Notes on a nanobody against an ArsR-family transcriptional regulator

The target is a predicted transcriptional regulator of the ArsR family from Micrococcales, possibly one domain of it: MIESRTDDARHGALAAPARRALLALLQGSPDAASAAELAAGLGLHVTTVRFHLEQLEHAGLVRRSVERSGRRGRPAVRYRSVEADLVAARSEMIDALADVAAAGGPAPADEARRAGERWGASVDVPPGDALELTTHVLTRLGFEPEPAGDRLDLRGCPFRAAARRNQQVVCQIHLGLARAVAARADDGASVDVQLLPFVEPTLCQLTLTPTRSTP
The starting binder is a nanobody, numbered sequentially along its chain: QVQLQESGGGLVQAGGSLRLSCAASGSISSIFLMGWYRQAPGKEREFVAGIFKVGFPNYADSVKGRFTISRDNAKNTVYLQMNSLKPEDTAVYYCAVALRWTGGNVFADPGGYDYWGQGTQVTVSS

Structure prediction before any mutation:
């Protein structure tokens, strides 16, 4: 037997359909939830839900917390997904790092773009043209790019909150990334890459246009 | 924006079977729960069956043991296998999707569903 105890506990905790559904409720909720709320949500008894939450907590998949903004001042036990908390913590770290970068030095946008270029130089890309390579990389990063001619519509930006907060850092990193990826394509020398952030509140666009005629 | 396309309705004799399907398209990455409701003439719309993306089917008491809900996440399609059909199952069947939990029972509360299909008629003759 070479499986870790953590892997065994997670496997056992997710064998029950009700435990998977409880976790899905927690991941689909913007807020922490009480055992009573989760029980009402699934049409289960509170005692059944408490049992399943204990199993999920033991496996490290949920965490209990004390309600910090209670109007009565008394603590209330609420539950959150550990994975959802980790995602939120990473987003907070990205925001903080972008704030530091935005405040650093005389040309934070240029430094951010260069960092993106270094990143794009090192990612794995398939052979192909600039549109194909750029689409491939942005898809892997979760942007959900939708091609429209020589343009990619980016409706799924996973960094949108950070980009709104620090556009000159976050969007310039992604411009540098896209430029470096496109430059590695078969037609890379013929393509100019630009990023148009927030052409609509939830839409950014990456354009890949011909640079000029060559002899 | 999610578009729902229902199919599979029709006329069947009591004791027979039908399989409904509902395909979702559009902004489907956020779909959390898919379900079926039905509405008979002169009655309010009622819950039939629902299922999370991760599984965990739930059924109205009136259809338990006869209906089976299933989901193909690769096709973003939910199916309702209806066996041992009765004349009281005659209704328009609606597909519905929810994007998030808003509190309350996720299966029975129609206000918790964000998008609805146009419905497909199921008629069970005696």
């Amino acid at each position: 037997m070479i499986e870790s105890r953590t892997d065994d506990a997670r496997h056992g905790a997710l064998a029950a359909p009700a435990r998977r559904a409880l976790l899905a409720l927690l991941q689909g909720s913007p807020d922490a939830a009480s055992a009573a709320e989760l029980a009402a949500g699934l049409g289960l008894h509170v005692t059944t839900v408490r049992f399943h939450l204990e199993q999920l907590e033991h496996a490290g998949l949920v965490r209990r917390s004390v309600e910090r903004s209670g109007r009565r001042g008394r603590p209330a036990v609420r539950y959150r997904s550990v994975e959802a908390d980790l995602v939120a913590a990473r987003s907070e770290m990205i925001d903080a790092l972008a704030d530091v970068a935005a405040a650093g030095g005389p040309a934070p946008a240029d430094e951010a773009r260069r960092a993106g270029e270094r990143w794009g130089a090192s990612v794995d890309v398939p052979p192909g043209d600039a549109l194909e390579l750029t689409t491939h990389v942005l898809t892997r990063l979760g942007f959900e790019p939708e091609p429209a001619g020589d343009r990619l519509d980016l409706r799924g930006c996973p960094f949108r909150a950070a980009a709104r907060r620090n556009q000159q850092v976050v969007c310039q990193i992604h411009l540098g990334l896209a430029r470096a990826v496109a430059a590695r394509a078969d037609d890379g020398a013929s393509v100019d890459v630009q990023l148009l952030p927030f052409v609509e509140p939830t839409l950014c666009q990456l354009t890949l246009t011909p640079t000029r005629s060559t002899p | 924006q999610v578009q729902l396309q229902e199919s599979g309705g029709g006329l069947v004799q009591a004791g027979g079977s039908l399989r409904l399907s509902c395909a979702a398209s559009g902004s489907i990455s956020s779909i959390f729960l898919m379900g079926w409701y039905r509405q008979a003439p002169g009655k309010e719309r009622e819950f039939v069956a629902g299922i999370f993306k991760v599984g965990f089917p739930n059924y109205a008491d009136s259809v338990k043991g006869r209906f089976t809900i299933s989901r193909d996440n690769a096709k973003n399609t939910v199916y309702l296998q209806m066996n041992s059909l009765k004349p009281e199952d005659t209704a328009v069947y609606y597909c519905a999707v929810a994007l998030r939990w808003t509190g309350g029972n996720v299966f029975a509360d129609p206000g918790g569903y964000d998008y609805w299909g146009q419905g497909t008629q199921v008629t069970v003759s005696s």
The structures and outcomes below are all computed; "better" and "worse" reflect predicted interface rankings, not measured affinities, and whether any of these designs binds is unknown.

Step 1 combined F56Y, N105A and F107I. In CDR2, F56 had rested against the target's P17, A18, A21 and L42. In CDR3, N105 had only light contact with A40, G41, L42 and G43, and F107 grazed L42. The combination ranked far lower than the starting design, which stayed the best design so far. No reliable placement was predicted for the new side chains, so their contacts are unknown. One possible reason is that Y56 brought a polar hydroxyl to a largely nonpolar site, but the three changes were not separated.

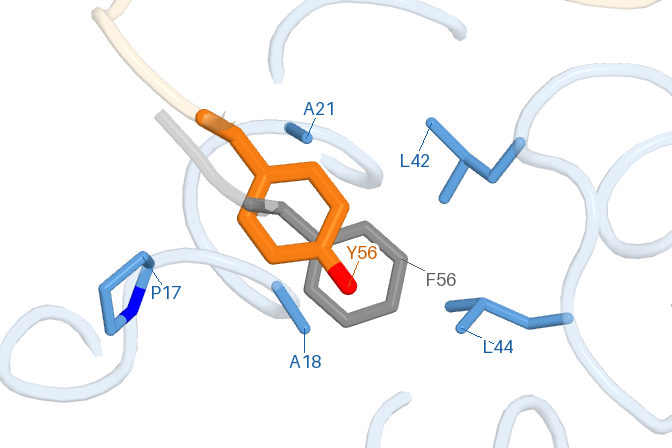
Close-up of F56Y, with the old side chain gray, the new one orange and target residues P17, A18, A21, L42 and L44 blue. The close-ups each come from a single predicted structure, whose polar contacts are dashed; a bond that most other predictions lack is treated as absent in the text.

Step 2 returned to the starting design and made F56A + N105Y. This traded the phenylalanine that covered P17, A18, A21 and L42 for a very small side chain, and the lightly touching N105 for a large aromatic one. The predicted ranking was about the same, and the changes were not kept. A56 now met only R20 and A21, while Y105 lay against L42 and G43, and the binder's F32 also reached G28. The new contacts in CDR3 may have made up for those given up in CDR2.

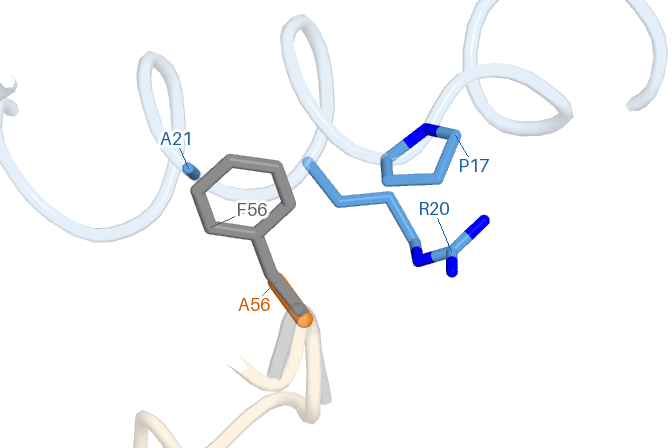
Close-up of F56A, the old binder laid onto the new pose, with target residues P17, R20 and A21.

Step 3 tried S29H + N105Q. S29, in CDR1, had brushed the target's E144, and N105 had its slight contacts with A40 through G43. The pair was computed to be unfavorable, and the best design so far was unchanged. Neither new side chain was placed with confidence. The old contacts were too slight to explain the result, and nothing shows which change mattered more.

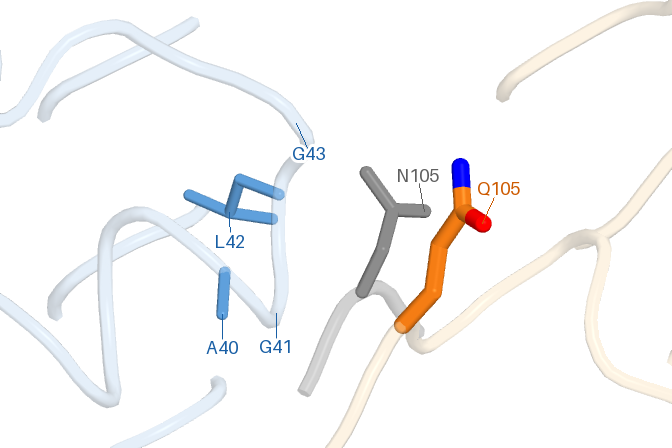
Close-up of N105Q near target residues A40, G41, L42 and G43.

Step 4 was F56L + N105Y + V106Q. Besides the contacts already described for F56 and N105, it altered V106 in CDR3, which lay against the target's G41 and shared a backbone-to-backbone hydrogen bond with it. Predicted affinity decreased, and the three changes were dropped. The model gave no trustworthy position for any of them. Glutamine's polar amide may suit this spot less well than valine's nonpolar side chain, though the leucine or the tyrosine could equally have contributed.

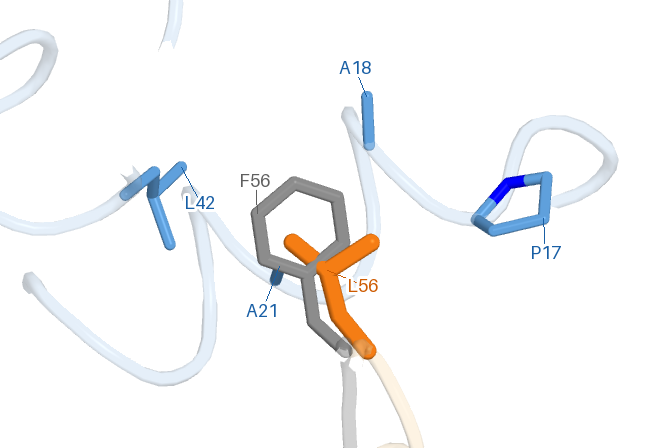
Close-up of F56L near target residues P17, A18, A21 and L42.

Step 5 made a single change, K53N in CDR2. K53 had no steady contact with the target. The variant came out level with the best design so far, which was kept. N53 had no steady contact either, which fits a change of side chain, and of charge, that the predicted interface hardly registers.

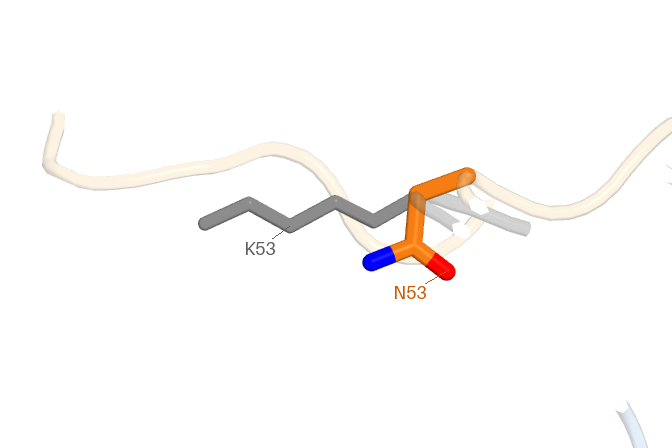
Close-up of K53N, with no target residue close enough to be drawn.

Step 6 was W101L + N105S. In CDR3, W101 had spread over the target's L25, A33, E37, L38 and G41, a broader set of contacts than N105 made. The pair ranked far lower and was not carried forward. Its side chains had no dependable predicted position. Leucine is nonpolar too, but it is smaller and has no aromatic ring, so it may cover less of this surface; the serine's share is unknown.

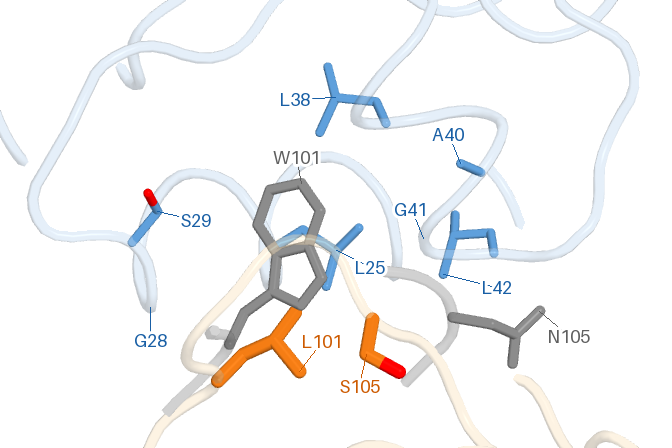
Close-up of W101L and N105S, the variant laid onto the earlier design's pose, with target residues L25, G28, S29, L38, A40, G41 and L42.

Step 7 joined V54P + F56G + R100F. V54, in CDR2, had leaned on the target's R20, F56 had its four contacts, and R100, in CDR3, just touched G28. The combination was computed to be unfavorable, so the starting design remained the best design so far. The new contacts could not be read with confidence. Glycine has no side chain with which to replace the phenylalanine's nonpolar contacts, which may be part of the reason, but the changes came together.

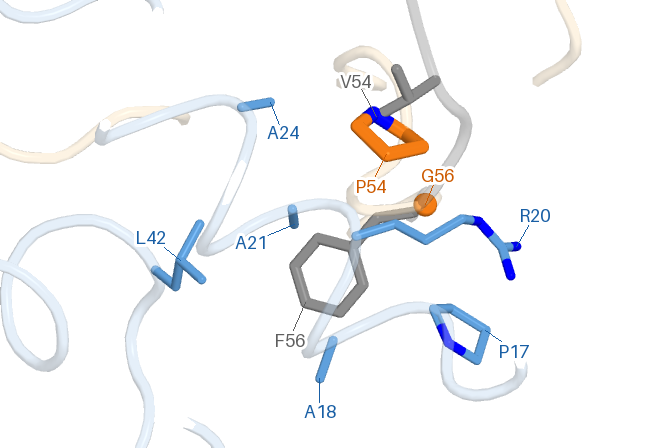
Close-up of F56G and V54P, the variant laid onto the earlier design's pose, with target residues P17, A18, R20, A21, A24 and L42.

Step 8 made one change, G104I in CDR3. G104 had made slight contact with the target's A40 and G41. Predicted affinity decreased sharply, and the glycine was kept. I104 had no confident placement. Because this change was made alone, the drop can be assigned to it; a bulky side chain may simply not fit where glycine had none.

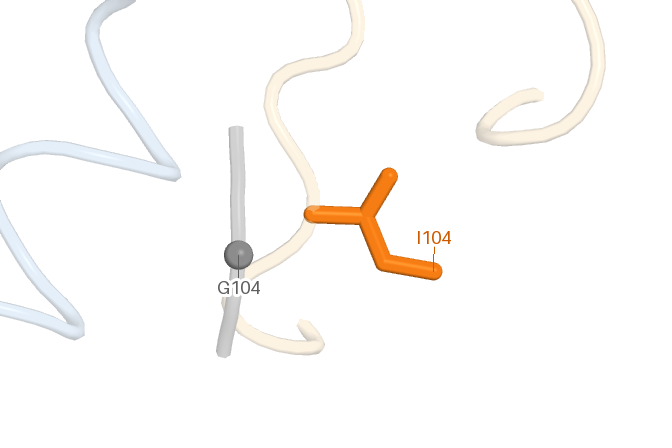
Close-up of G104I, with no target residue close enough to be drawn.

Step 9 paired S27W + F52L. S27, in CDR1, had no steady contact with the target, while F52, in CDR2, lay on A21, L25 and L42. The pair ranked higher, and both changes were carried forward. W27 now met P145 and E146, and L52 kept only A21. Elsewhere V54 gained A24, V106 gained L25, and W101 gave up G41. A large aromatic side chain in place of a small serine may have opened a new area of contact, but the two changes were not tested apart.

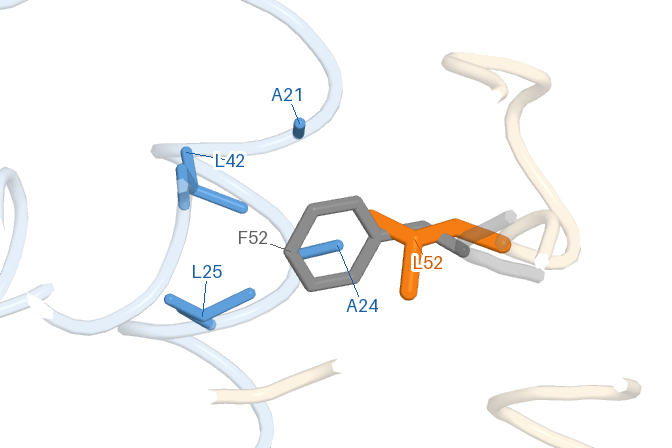
Close-up of F52L near target residues A21, A24, L25 and L42.

Step 10 changed only F32L, in CDR1, on the updated design. F32 had rested on the target's A24 and L25. Predicted affinity increased again, and L32 was kept. It held on to A24 while L52 took up contact with L25. W101 regained G41 and formed a backbone-to-backbone hydrogen bond with G28, whereas V106 no longer lay against G41. The smaller leucine may have left room for its neighbors.

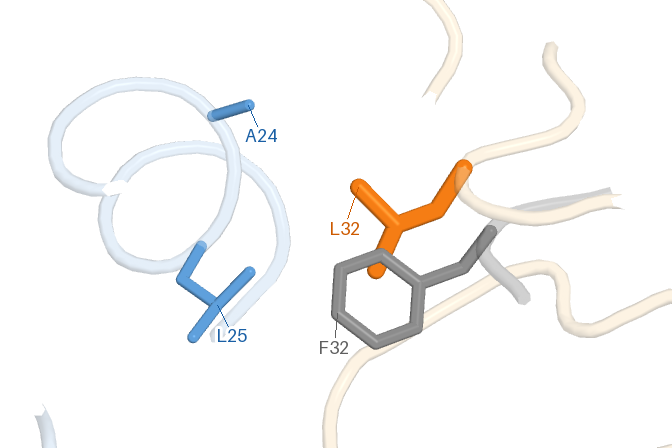
Close-up of F32L near target residues A24 and L25.

Step 11 made V54I + W101Q. V54 now touched R20 and A24, and W101 covered L25, A33, E37, L38 and G41 as well as bonding through its backbone to G28. The pair ranked far lower than the best design so far and was set aside. Neither residue was placed reliably. Glutamine lacks tryptophan's broad aromatic surface, a plausible reason for the fall, although the isoleucine was not tested alone.

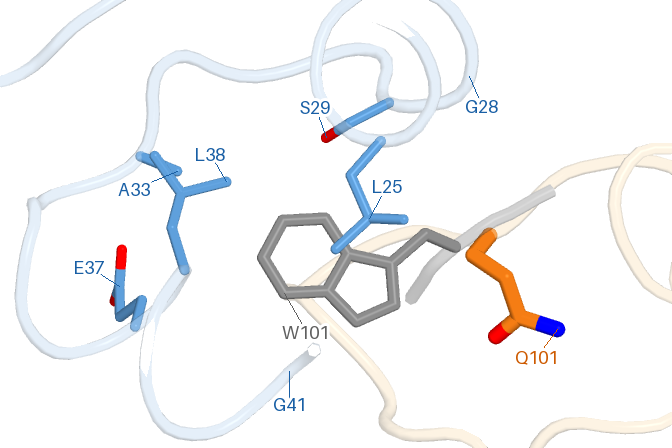
Close-up of W101Q, the variant laid onto the earlier design's pose, with target residues L25, G28, S29, A33, E37, L38 and G41.

Step 12 combined K53N + N105P + V106F. K53 still had no steady contact. The side chain of N105 hydrogen-bonded to the backbone of the target's A40, and V106 lay on L25 while its backbone bonded to G41. The three together were computed to be favorable, and all were carried forward. N53 grazed A24, P105 rested on A40, and F106 covered L25 and G41. A backbone hydrogen bond to G41 now came from G104. The larger nonpolar side chain at 106 may have helped, but no single change can take the credit.

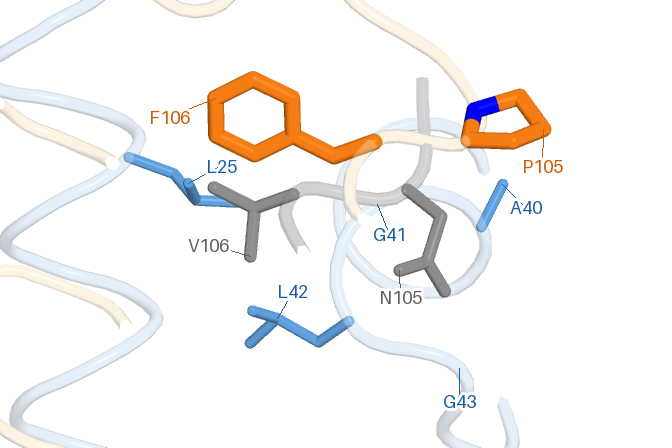
Close-up of V106F and N105P near target residues L25, A40, G41, L42 and G43.

Step 13 was L32A + F106R. L32 had sat against the target's A24, and F106 against L25 and G41. Predicted affinity decreased by a large margin, so both earlier residues stayed. The model offered no clear pose for the replacements. Arginine puts a positive charge where a nonpolar ring had been, which may be unfavorable beside L25; how much the alanine added is unknown.

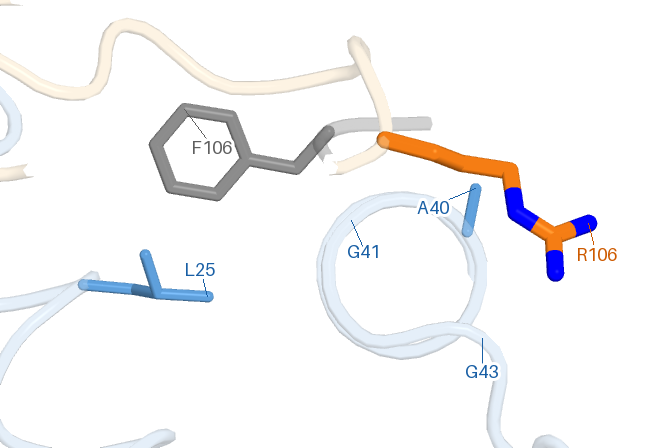
Close-up of F106R near target residues L25, A40, G41 and G43.

Step 14 tried G26A + I28T + V54F. In CDR1, G26 and I28 had only glancing contact with the target's E146 and E144 respectively, while V54 lay on R20 and A24. The combination ranked far lower, and none of it was kept. F54 actually touched more, adding A21, and F106 gained a backbone hydrogen bond with G41. Meanwhile L52 lost L25 and P105 lost A40. These mixed shifts do not explain so large a drop.

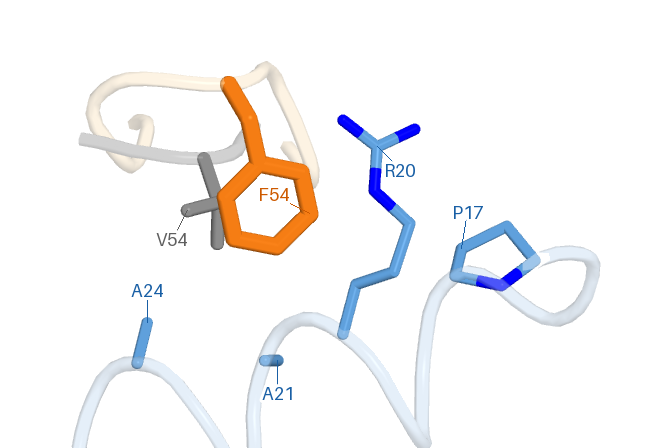
Close-up of V54F near target residues P17, R20, A21 and A24.

Step 15 was V54A + F106H + F107Y. V54 had touched R20 and A24, F106 had covered L25 and G41, and F107 had rested on L42. The variant ranked lower, and the best design so far stood. A54 kept only R20, H106 barely reached A40 and G41, and Y107 made marginal contact with G41 and L42. P105 also lost A40, and G104 lost its backbone bond to G41. Smaller or more polar side chains may have weakened the nonpolar contacts, though the three effects cannot be separated.

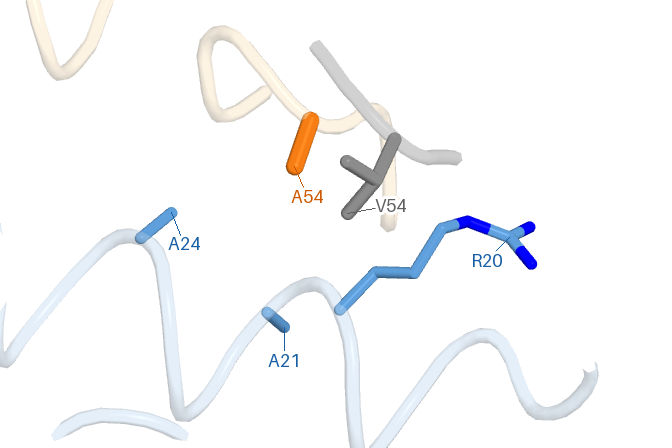
Close-up of V54A near target residues R20, A21 and A24.

The best design overall was the one from step 12, carrying S27W, F32L, F52L, K53N, N105P and V106F. It ranked far higher than the start, with moderate confidence in its predicted interface: QVQLQESGGGLVQAGGSLRLSCAASGWISSILLMGWYRQAPGKEREFVAGILNVGFPNYADSVKGRFTISRDNAKNTVYLQMNSLKPEDTAVYYCAVALRWTGGPFFADPGGYDYWGQGTQVTVSS

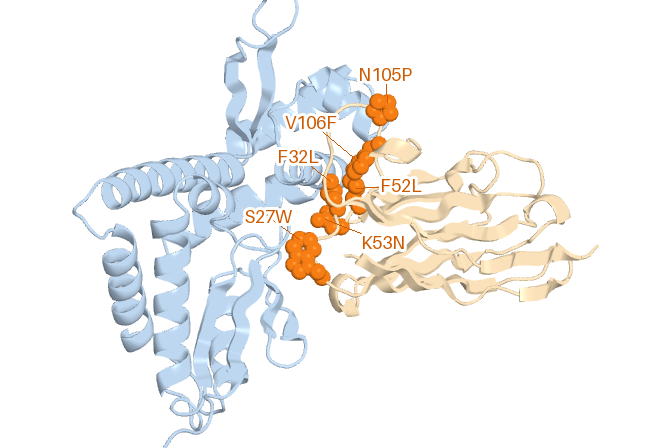
The whole final complex, target pale blue and binder pale orange, with side chains that differ from the start as orange spheres.

This target presents a mostly nonpolar surface built around P17, A18, A21, A24, L25, L38 and L42, with the small residues A40 and G41 beside it. The predictions favor a binder that covers it with nonpolar side chains. W101 carries the broadest contacts, and both replacements, leucine and glutamine, came in combinations that fell far. F56 covers P17, A18, A21, L42 and L44; no replacement improved on it, though alanine held level alongside N105Y.

At 32, leucine was favored over phenylalanine in a direct test. Leucine at 52 and tryptophan at 27 were favored as a pair, with W27 finally placed against E144, R155 and G156. At 106, phenylalanine belonged to a favorable set, while glutamine, arginine and histidine all appeared in unfavorable ones, so a polar or charged side chain there looks risky. Proline at 105 shares credit with F106. Valine at 54 and phenylalanine at 107 were never bettered, but their replacements always came in company.

The clearest thing to avoid is bulk at 104, where isoleucine alone brought a large predicted loss. Position 53 mattered little when changed alone. More contact is not always better either: F54 touched more of the target, yet its combination ranked far lower.